Reading a nanobody interface through its variants

An arginine sits at the end of a helix on the UPF0102 protein IJ21_21350 from Paenibacillaceae, offering a positive charge, a long aliphatic stem and a backbone that can take part in hydrogen bonds. It belongs to the site our nanobody addresses, along with nonpolar strand residues and short loops. All the structures and binding effects discussed here are predicted by computation, and none has been measured.

The target sequence is: MNNEYGRMPSALSRRHVTGRKGEQAALEHLERHGYTIIGRNWRCRSGELDLIATEGDRIVFVEVRSRRSVNRFGTPLESVDVRKQLQVRATAQVFLRARGLEHCKIRFDVIAVIIGPGGEIAELKHIEGAF

The starting nanobody is: EVQLLESGGGEVQPGGSLRLSCAASGFTFSRSHMSWYRQAPGKQREWVSTIFYHGNTLYAESVKGRFTISRDNAKNTLYLQMSSLRAEDTAVYYCAKARDRKLDLFMDEEDYDYWGQGTLVTVKP

This is the structural model for those sequences.
């Protein structure tokens, strides 16, 4: 007798796995391209910074956006609405102040990652200076 | 055994220059993040600059534009070129090796597991 009320993973569980895979892919991409990762998932009252890296003498705040390839609708993955942009900028200033780095050159990037049906990285776009 | 040995300190006039060196051994220098710290008399040790193994660099605000951190992986040596020196730069300068597997900015002393003995820099009044 098969019980159909099942232990199917929730949509929230799958979003966490997709987010983790996207973040790991972004981290590996940055390391291959001469960035040094200096923070992950840094949080304060203003929000969260996904990845924080250095490139030369610049601090780069990277917003990571992930989606499974079966999700075909919605805004372009690399697009970050103005409200989110402001939140990320505010959170970055809190980070810089906390570390005494307000004087450093900074940049805000987006890395958009498409996760394929088998959990593989189907596509990755790195948009430097996205906002 | 990890060893870090600083040299190049001394007395200098305001506005002068010095280059500090840190000879490193006992670890894979080319894969390590390295920093300079300094401690003025009666004060807590403070972060000066970090160079990451890829060569990316960060500086404390008080030294940005006057100090240059660099590394020579062939010689296992870390450098700090100091110019436009001021009285407030008087301190013992320490070389430090970052812990493996730390993904923070390497500005807290707890991010470093090995330290040199220090070299004194005195900028005359």
């Amino acid at each position: 007798m098969n019980n159909e009320y099942g232990r199917m993973p929730s949509a929230l569980s799958r979003r966490h796995v997709t987010g983790r895979k996207g973040e790991q892919a972004a981290l590996e991409h940055l390391e291959r391209h001469g960035y040094t990762i200096i923070g992950r998932n840094w949080r304060c009252r203003s929000g969260e910074l996904d990845l924080i890296a250095t490139e030369g003498d610049r601090i780069v705040f990277v917003e990571v956006r992930s989606r499974r390839s079966v999700n075909r609708f919605g805004t372009p993955l690399e697009s970050v609405d103005v409200r989110k942009q402001l939140q990320v900028r505010a959170t970055a200033q809190v980070f810089l102040r906390a570390r005494g780095l307000e004087h450093c050159k900074i940049r805000f990037d987006v890395i958009a990652v498409i996760i394929g049906p088998g959990g593989e990285i189907a596509e990755l776009k790195h948009i430097e200076g996205a906002f | 055994e990890v060893q870090l040995l600083e040299s190049g300190g001394g007395e200098v006039q305001p506005g002068g220059s010095l280059r500090l060196s840190c000879a490193a051994s006992g670890f894979t220098f080319s894969r390590s993040h390295m920093s300079w710290y300094r401690q003025a008399p009666g004060k807590q040790r403070e972060w000066v600059s970090t160079i990451f193994y890829h060569g990316n660099t960060l500086y404390a605000e008080s030294v940005k534009g006057r100090f240059t951190i660099s590394r020579d992986n062939a010689k296992n040596t870390l450098y700090l070129q100091m110019s436009s020196l001021r009285a407030e730069d008087t301190a013992v300068y320490y070389c430090a090796k970052a812990r493996d597997r730390k993904l923070d900015l390497f500005m807290d002393e707890e991010d470093y597991d090995y330290w040199g003995q220090g070299t004194l820099v005195t900028v005359k009044p």

Numbering runs sequentially along each chain and follows no antibody convention. The arginine is target Arg99, and at the start the binder's CDR3 loop lies against it and target Ile38 and Leu101. CDR2 covers target Thr36, Ile38 and the stretch from Thr54 to Gly56, while framework residues meet target Leu101 and His103. Each variant is built on the best design so far, the incumbent, and compared with it.

What happens if we combine Thr57→Tyr in CDR2 with Met107→Asn in CDR3? The predicted effect is large and positive, and this variant becomes the incumbent. Binder Tyr57 keeps the backbone hydrogen bond to target Gly56 and adds packing against target Asp57. Where methionine rested on target Arg99, the asparagine amide bonds to that residue's backbone. Binder Asn56 gives up a hydrogen bond to target Thr54. Either new contact could explain the gain, but the mutations arrive together, so neither can claim it.

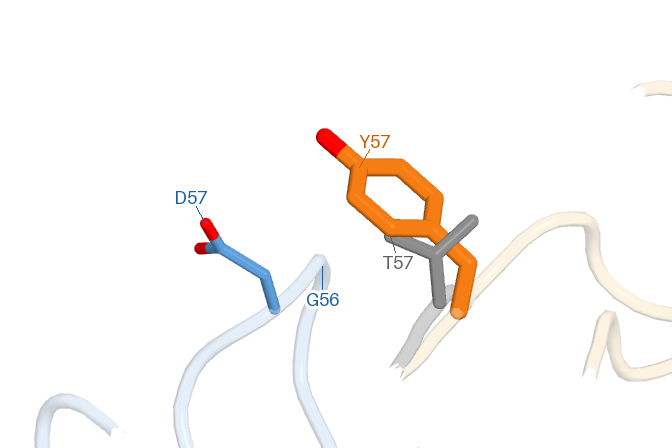
Thr57→Tyr beside target Gly56 and Asp57, with the old side chain in gray, the new one in orange and target residues in blue. Throughout, dashed lines are the polar contacts of just the one model drawn; the text follows the consensus of the predictions, so the two can differ.

How does His54→Ala in CDR2 fare? The calculation has no real preference, so the incumbent stays. Histidine hydrogen-bonds to target Thr36, which alanine only grazes, and binder Asn56 loses its bond to the backbone of target Thr54. These bonds seem to add little on balance, perhaps because water can replace them.

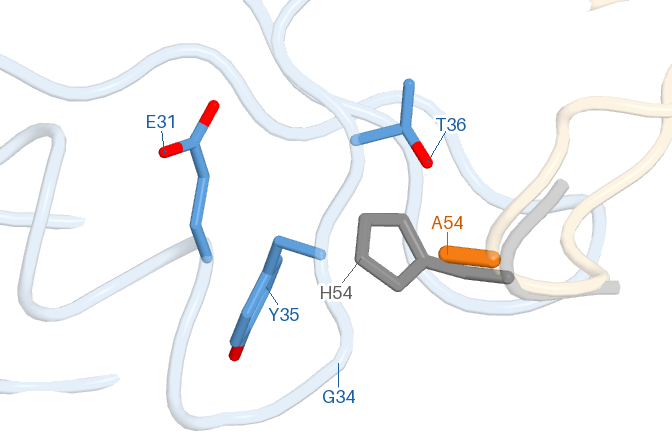
His54→Ala with target Glu31, Gly34, Tyr35 and Thr36.

What about Asp104→Ser, which removes a charge from CDR3? It performs about the same in silico and is not kept. Aspartate only skims target Ile38, Gly39 and Arg40, and serine just brushes Ile38. In this pose there is apparently little interaction to lose.

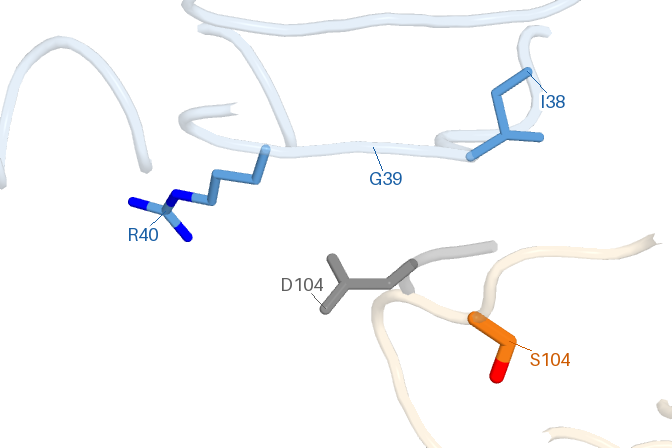
Asp104→Ser near target Ile38, Gly39 and Arg40.

And if we add a charge to CDR3, with Asn107→Glu? This variant is far less likely to bind, by the model. Asparagine bonds to the backbone of target Arg99, whereas the glutamate variant cannot be placed reliably. An acid near an arginine sounds attractive, but glutamate cannot donate a hydrogen bond to a backbone carbonyl, and it is longer too. Either difference might contribute.

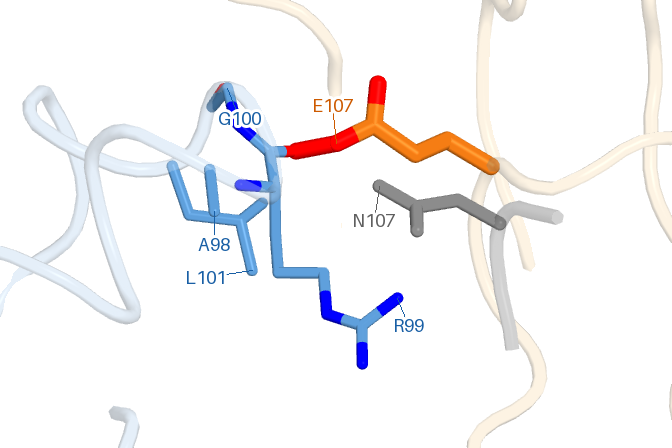
Asn107→Glu with target Ala98, Arg99, Gly100 and Leu101.

Where does Tyr57→Arg together with Asn107→Ile take us? The pair underperforms badly in silico. The incumbent's contacts with target Gly56, Asp57 and Arg99 give way to an arrangement too uncertain to interpret. The binder loses both an aromatic ring and a hydrogen-bonding amide, and we cannot tell which matters more.

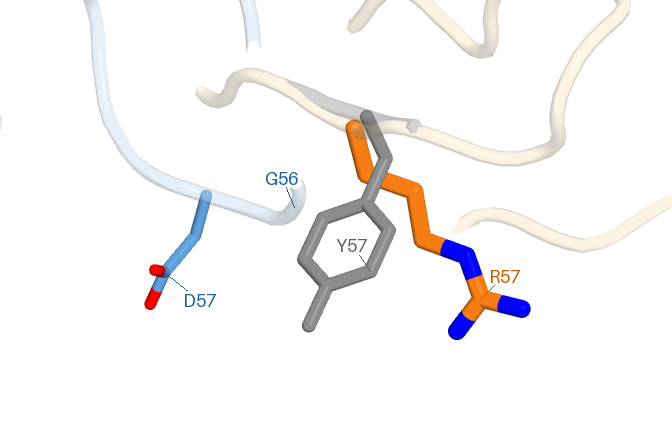
Tyr57→Arg beside target Gly56 and Asp57.

What do you expect from Phe106→Leu, a swap of nonpolar side chains in CDR3? The calculation disfavors it. Phenylalanine lies against target Ile38 and Leu101, while leucine makes no lasting contact. Binder Leu58 picks up target Leu101, evidently without making up the difference. The larger ring probably supplies reach that leucine lacks.

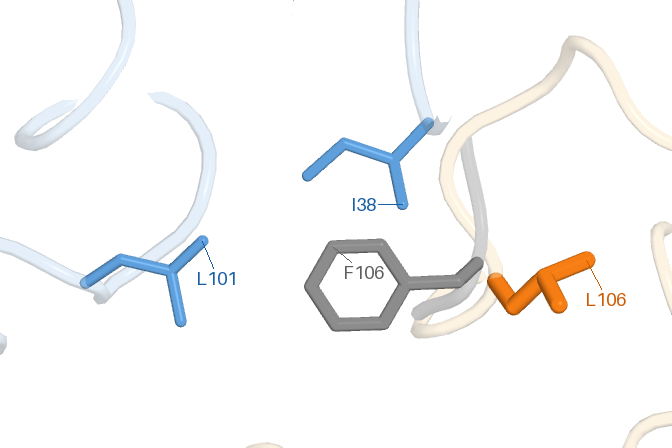
Phe106→Leu with target Ile38 and Leu101.

Back in CDR2, how does the model respond to Leu58→Tyr? The predicted effect is strongly negative. Leucine nestles against target Thr54, Asp57 and Ile59, and with tyrosine no dependable pose emerges. The cause could be the bulk of the ring or the cost of burying its hydroxyl.

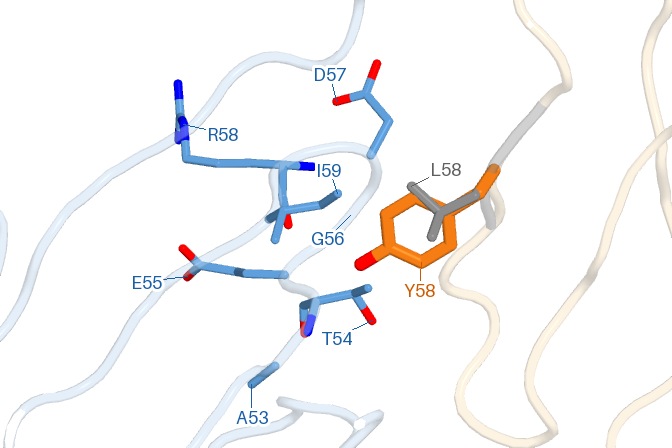
Leu58→Tyr, laid onto the earlier design's pose, with target residues Ala53 through Ile59.

What, then, of Leu58→Phe, the same ring without the hydroxyl? It too is strongly disfavored by the calculation, and Leu58 stays. Again leucine's packing is exchanged for an uncertain placement. The hydroxyl alone cannot explain both results, so the likelier inference is that this spot fits a branched aliphatic side chain and has little room for a rigid ring.

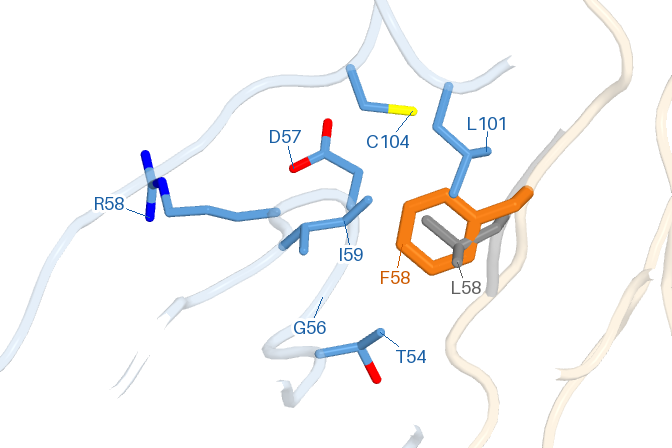
Leu58→Phe among target residues including Thr54, Asp57, Ile59 and Leu101.

Suppose we pair Phe106→Tyr with Asn107→Arg in CDR3: which way does the prediction move? By the model, binding becomes much less likely. Tyrosine does not maintain phenylalanine's contacts with target Ile38 and Leu101. The new arginine keeps the hydrogen bond to the backbone of target Arg99 and also packs against that residue, so preserving this bond is not enough. Lost ring packing and neighboring positive charges are both plausible causes.

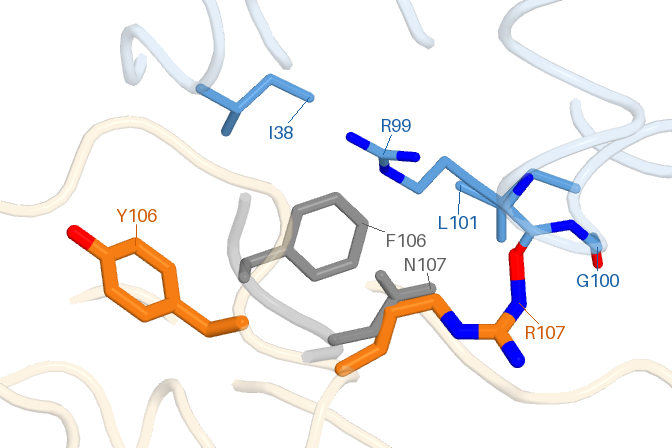
Phe106→Tyr and Asn107→Arg with target Ile38, Arg99, Gly100 and Leu101.

What does Leu103→Pro do in CDR3? The predicted effect is about neutral, and the incumbent stands. Leucine leans on target Arg40, while proline makes only glancing contact with target Ile37, Ile38 and Gly39. The loop appears to tolerate a more constrained backbone here, and leucine's packing may be worth little.

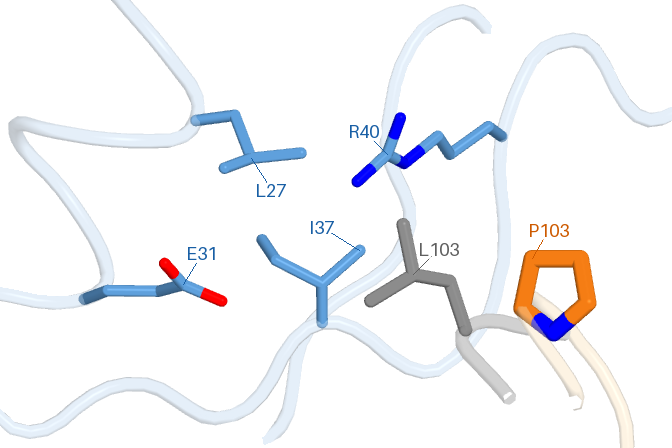
Leu103→Pro near target Leu27, Glu31, Ile37 and Arg40.

How about Leu103→Tyr along with Leu105→Ile? This variant outperforms the incumbent in silico, and both mutations carry forward. Binder position 103 trades its contact with target Arg40 for packing against target Leu27 and Ile37, nonpolar partners suited to a broad ring. Binder position 105 goes from grazing target Ile38 to having no consistent partner. The contacts point toward tyrosine, but isoleucine could be shaping the loop, and neither mutation is tested alone.

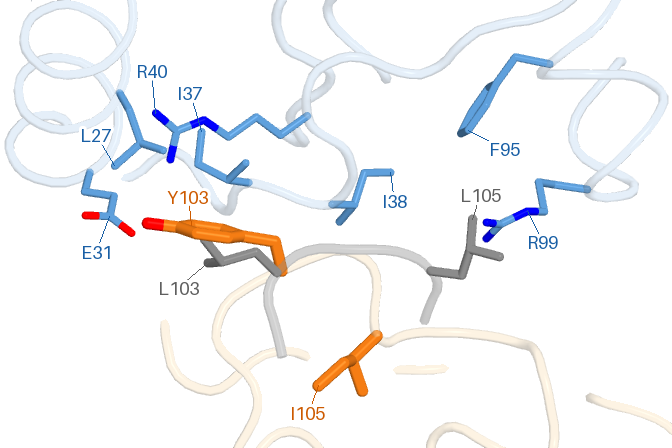
Leu103→Tyr and Leu105→Ile with target residues including Leu27, Ile37, Ile38 and Arg40.

What follows from Tyr57→Asp in CDR2 plus Asp104→Asn in CDR3? The calculation disfavors the pair by a wide margin. Binder position 57 loses its backbone bond to target Gly56 and its packing against target Asp57, and now puts an acid near that acidic residue. Meanwhile binder Asn104 gains a backbone bond to target Ile38, and binder Phe52 and Asn56 gain contacts with target Thr54. Lost contact and repulsion at position 57 may outweigh those additions, though the mutation at 104 could share the blame.

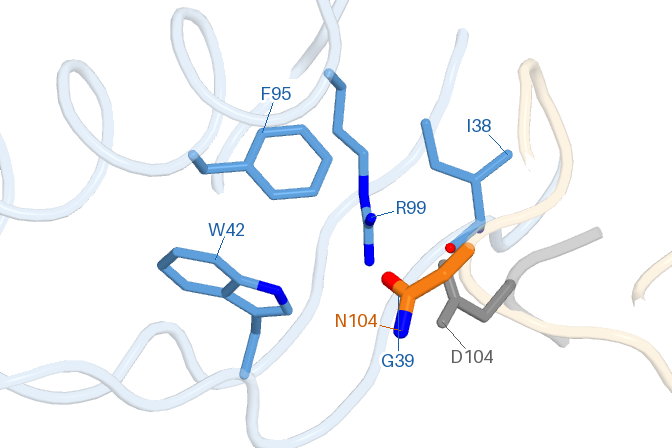
Asp104→Asn with target Ile38, Gly39, Trp42, Phe95 and Arg99.

The binder has its own Arg99, in CDR3, so what happens with Arg99→Tyr and Asn107→Thr? The variant underperforms heavily in silico. Neither residue at binder position 99 holds a persistent contact with the target. Threonine at 107, shorter than asparagine and branched near the backbone, loses the hydrogen bond and scarcely reaches target Arg99, although binder Ile105 gains packing against target Ile38. Position 107 is the visible suspect, but an indirect effect of Tyr99 on the loop remains possible.

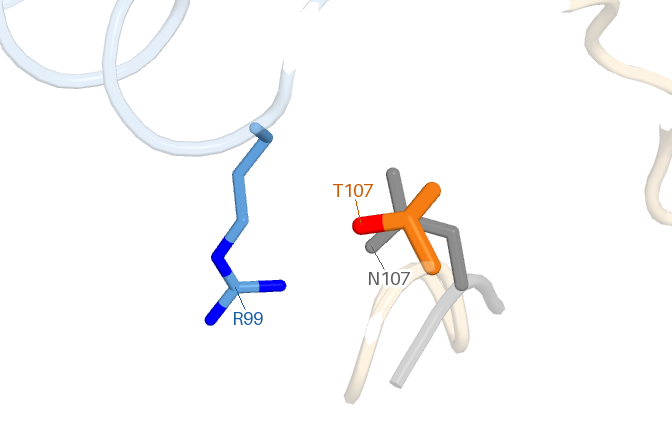
Asn107→Thr beside target Arg99.

What if a CDR3 side chain is removed altogether, with Asp108→Gly? The variant is more likely to bind, by the model, and becomes the incumbent. Aspartate only brushes target Arg99, and glycine has no stable contact, so the local contacts do not explain the gain. Elsewhere, binder Leu58 gains target Leu101, binder Tyr103 shifts from target Leu27 to Ile38, and binder Asn107 loses its bond to the backbone of target Arg99. Glycine's flexibility may let the loop settle differently.

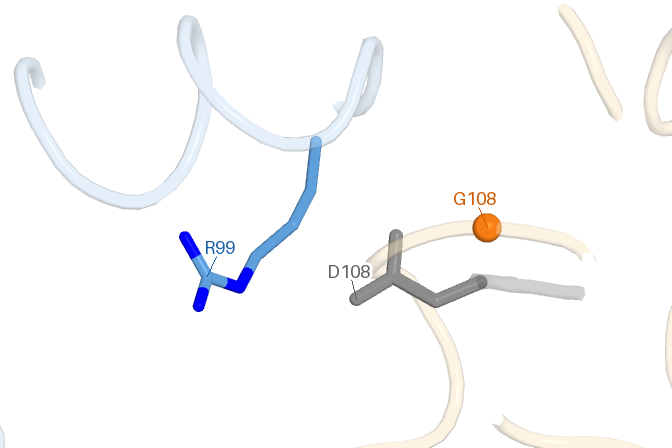
Asp108→Gly beside target Arg99.

How does Tyr103→Arg play out in this loop? The predicted effect is large and negative, so tyrosine stays. Its ring lies against target Ile37, Ile38 and Arg40, whereas arginine reaches target Leu27 and brings its positive charge close to target Arg40. Binder Asp104 also loses a salt bridge to target Arg99, although binder Asn107 regains its bond to that residue's backbone. Charge repulsion, compounded by the lost contacts, is a reasonable reading.

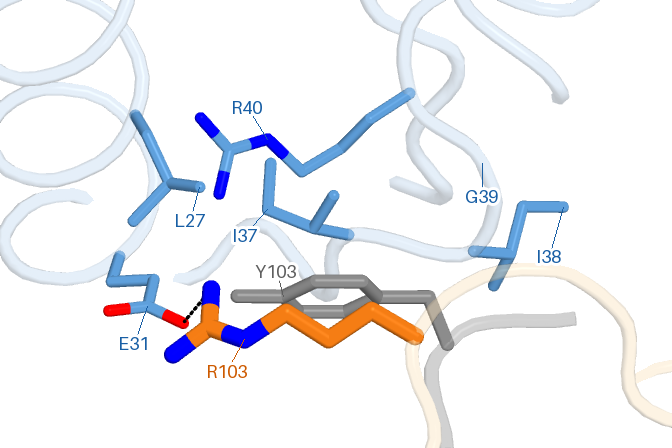
Tyr103→Arg with target Leu27, Glu31, Ile37, Ile38, Gly39 and Arg40.

The best design overall therefore carries Thr57→Tyr, Leu103→Tyr, Leu105→Ile, Met107→Asn and Asp108→Gly. It far outperforms the start in silico, and its interface is predicted with confidence.

Its sequence is: EVQLLESGGGEVQPGGSLRLSCAASGFTFSRSHMSWYRQAPGKQREWVSTIFYHGNYLYAESVKGRFTISRDNAKNTLYLQMSSLRAEDTAVYYCAKARDRKYDIFNGEEDYDYWGQGTLVTVKP

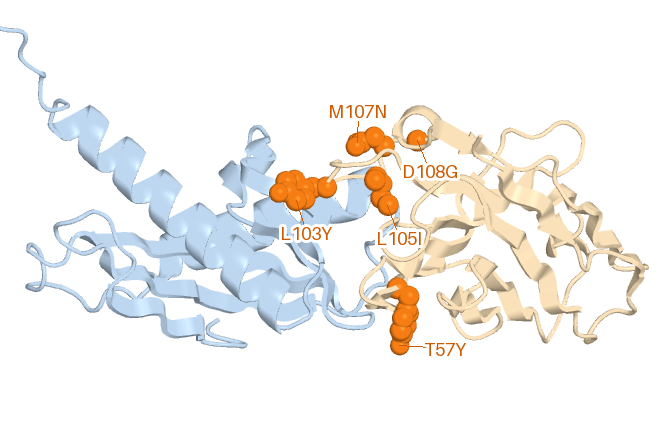
The whole final complex, with the target in pale blue, the binder in pale orange and side chains that differ from the start as orange spheres.

So what does this target want from a binder? In CDR2, the predictions favor a close fit along the target's Thr54 to Ile59 stretch. Binder Asn56 supplies hydrogen bonds, Tyr57 combines a backbone bond with packing, and the aliphatic Leu58 sits against target Ile59 and Leu101. Binder Trp47 and Phe52 add aromatic packing, while Tyr59 and Glu61 meet target His103, though these positions, like Asn56, are never varied.

In CDR3, the predictions favor tyrosine at 103 over target Ile37, Ile38 and Arg40, phenylalanine at 106 against target Ile38, and a flexible glycine at 108. Target Arg99 ends up held by a salt bridge from binder Asp104, packing from Phe106 and a hydrogen bond from the small, neutral amide of Asn107. Alanine at binder position 54 and serine at 104 are tolerated, although the serine result comes from a design without that salt bridge.

The calculations argue most directly against phenylalanine or tyrosine at binder position 58, arginine at 103, leucine at 106 and glutamate at 107. On the weaker evidence of paired mutations, they also discourage a charge at 57, tyrosine at 106, and isoleucine, threonine or arginine at 107.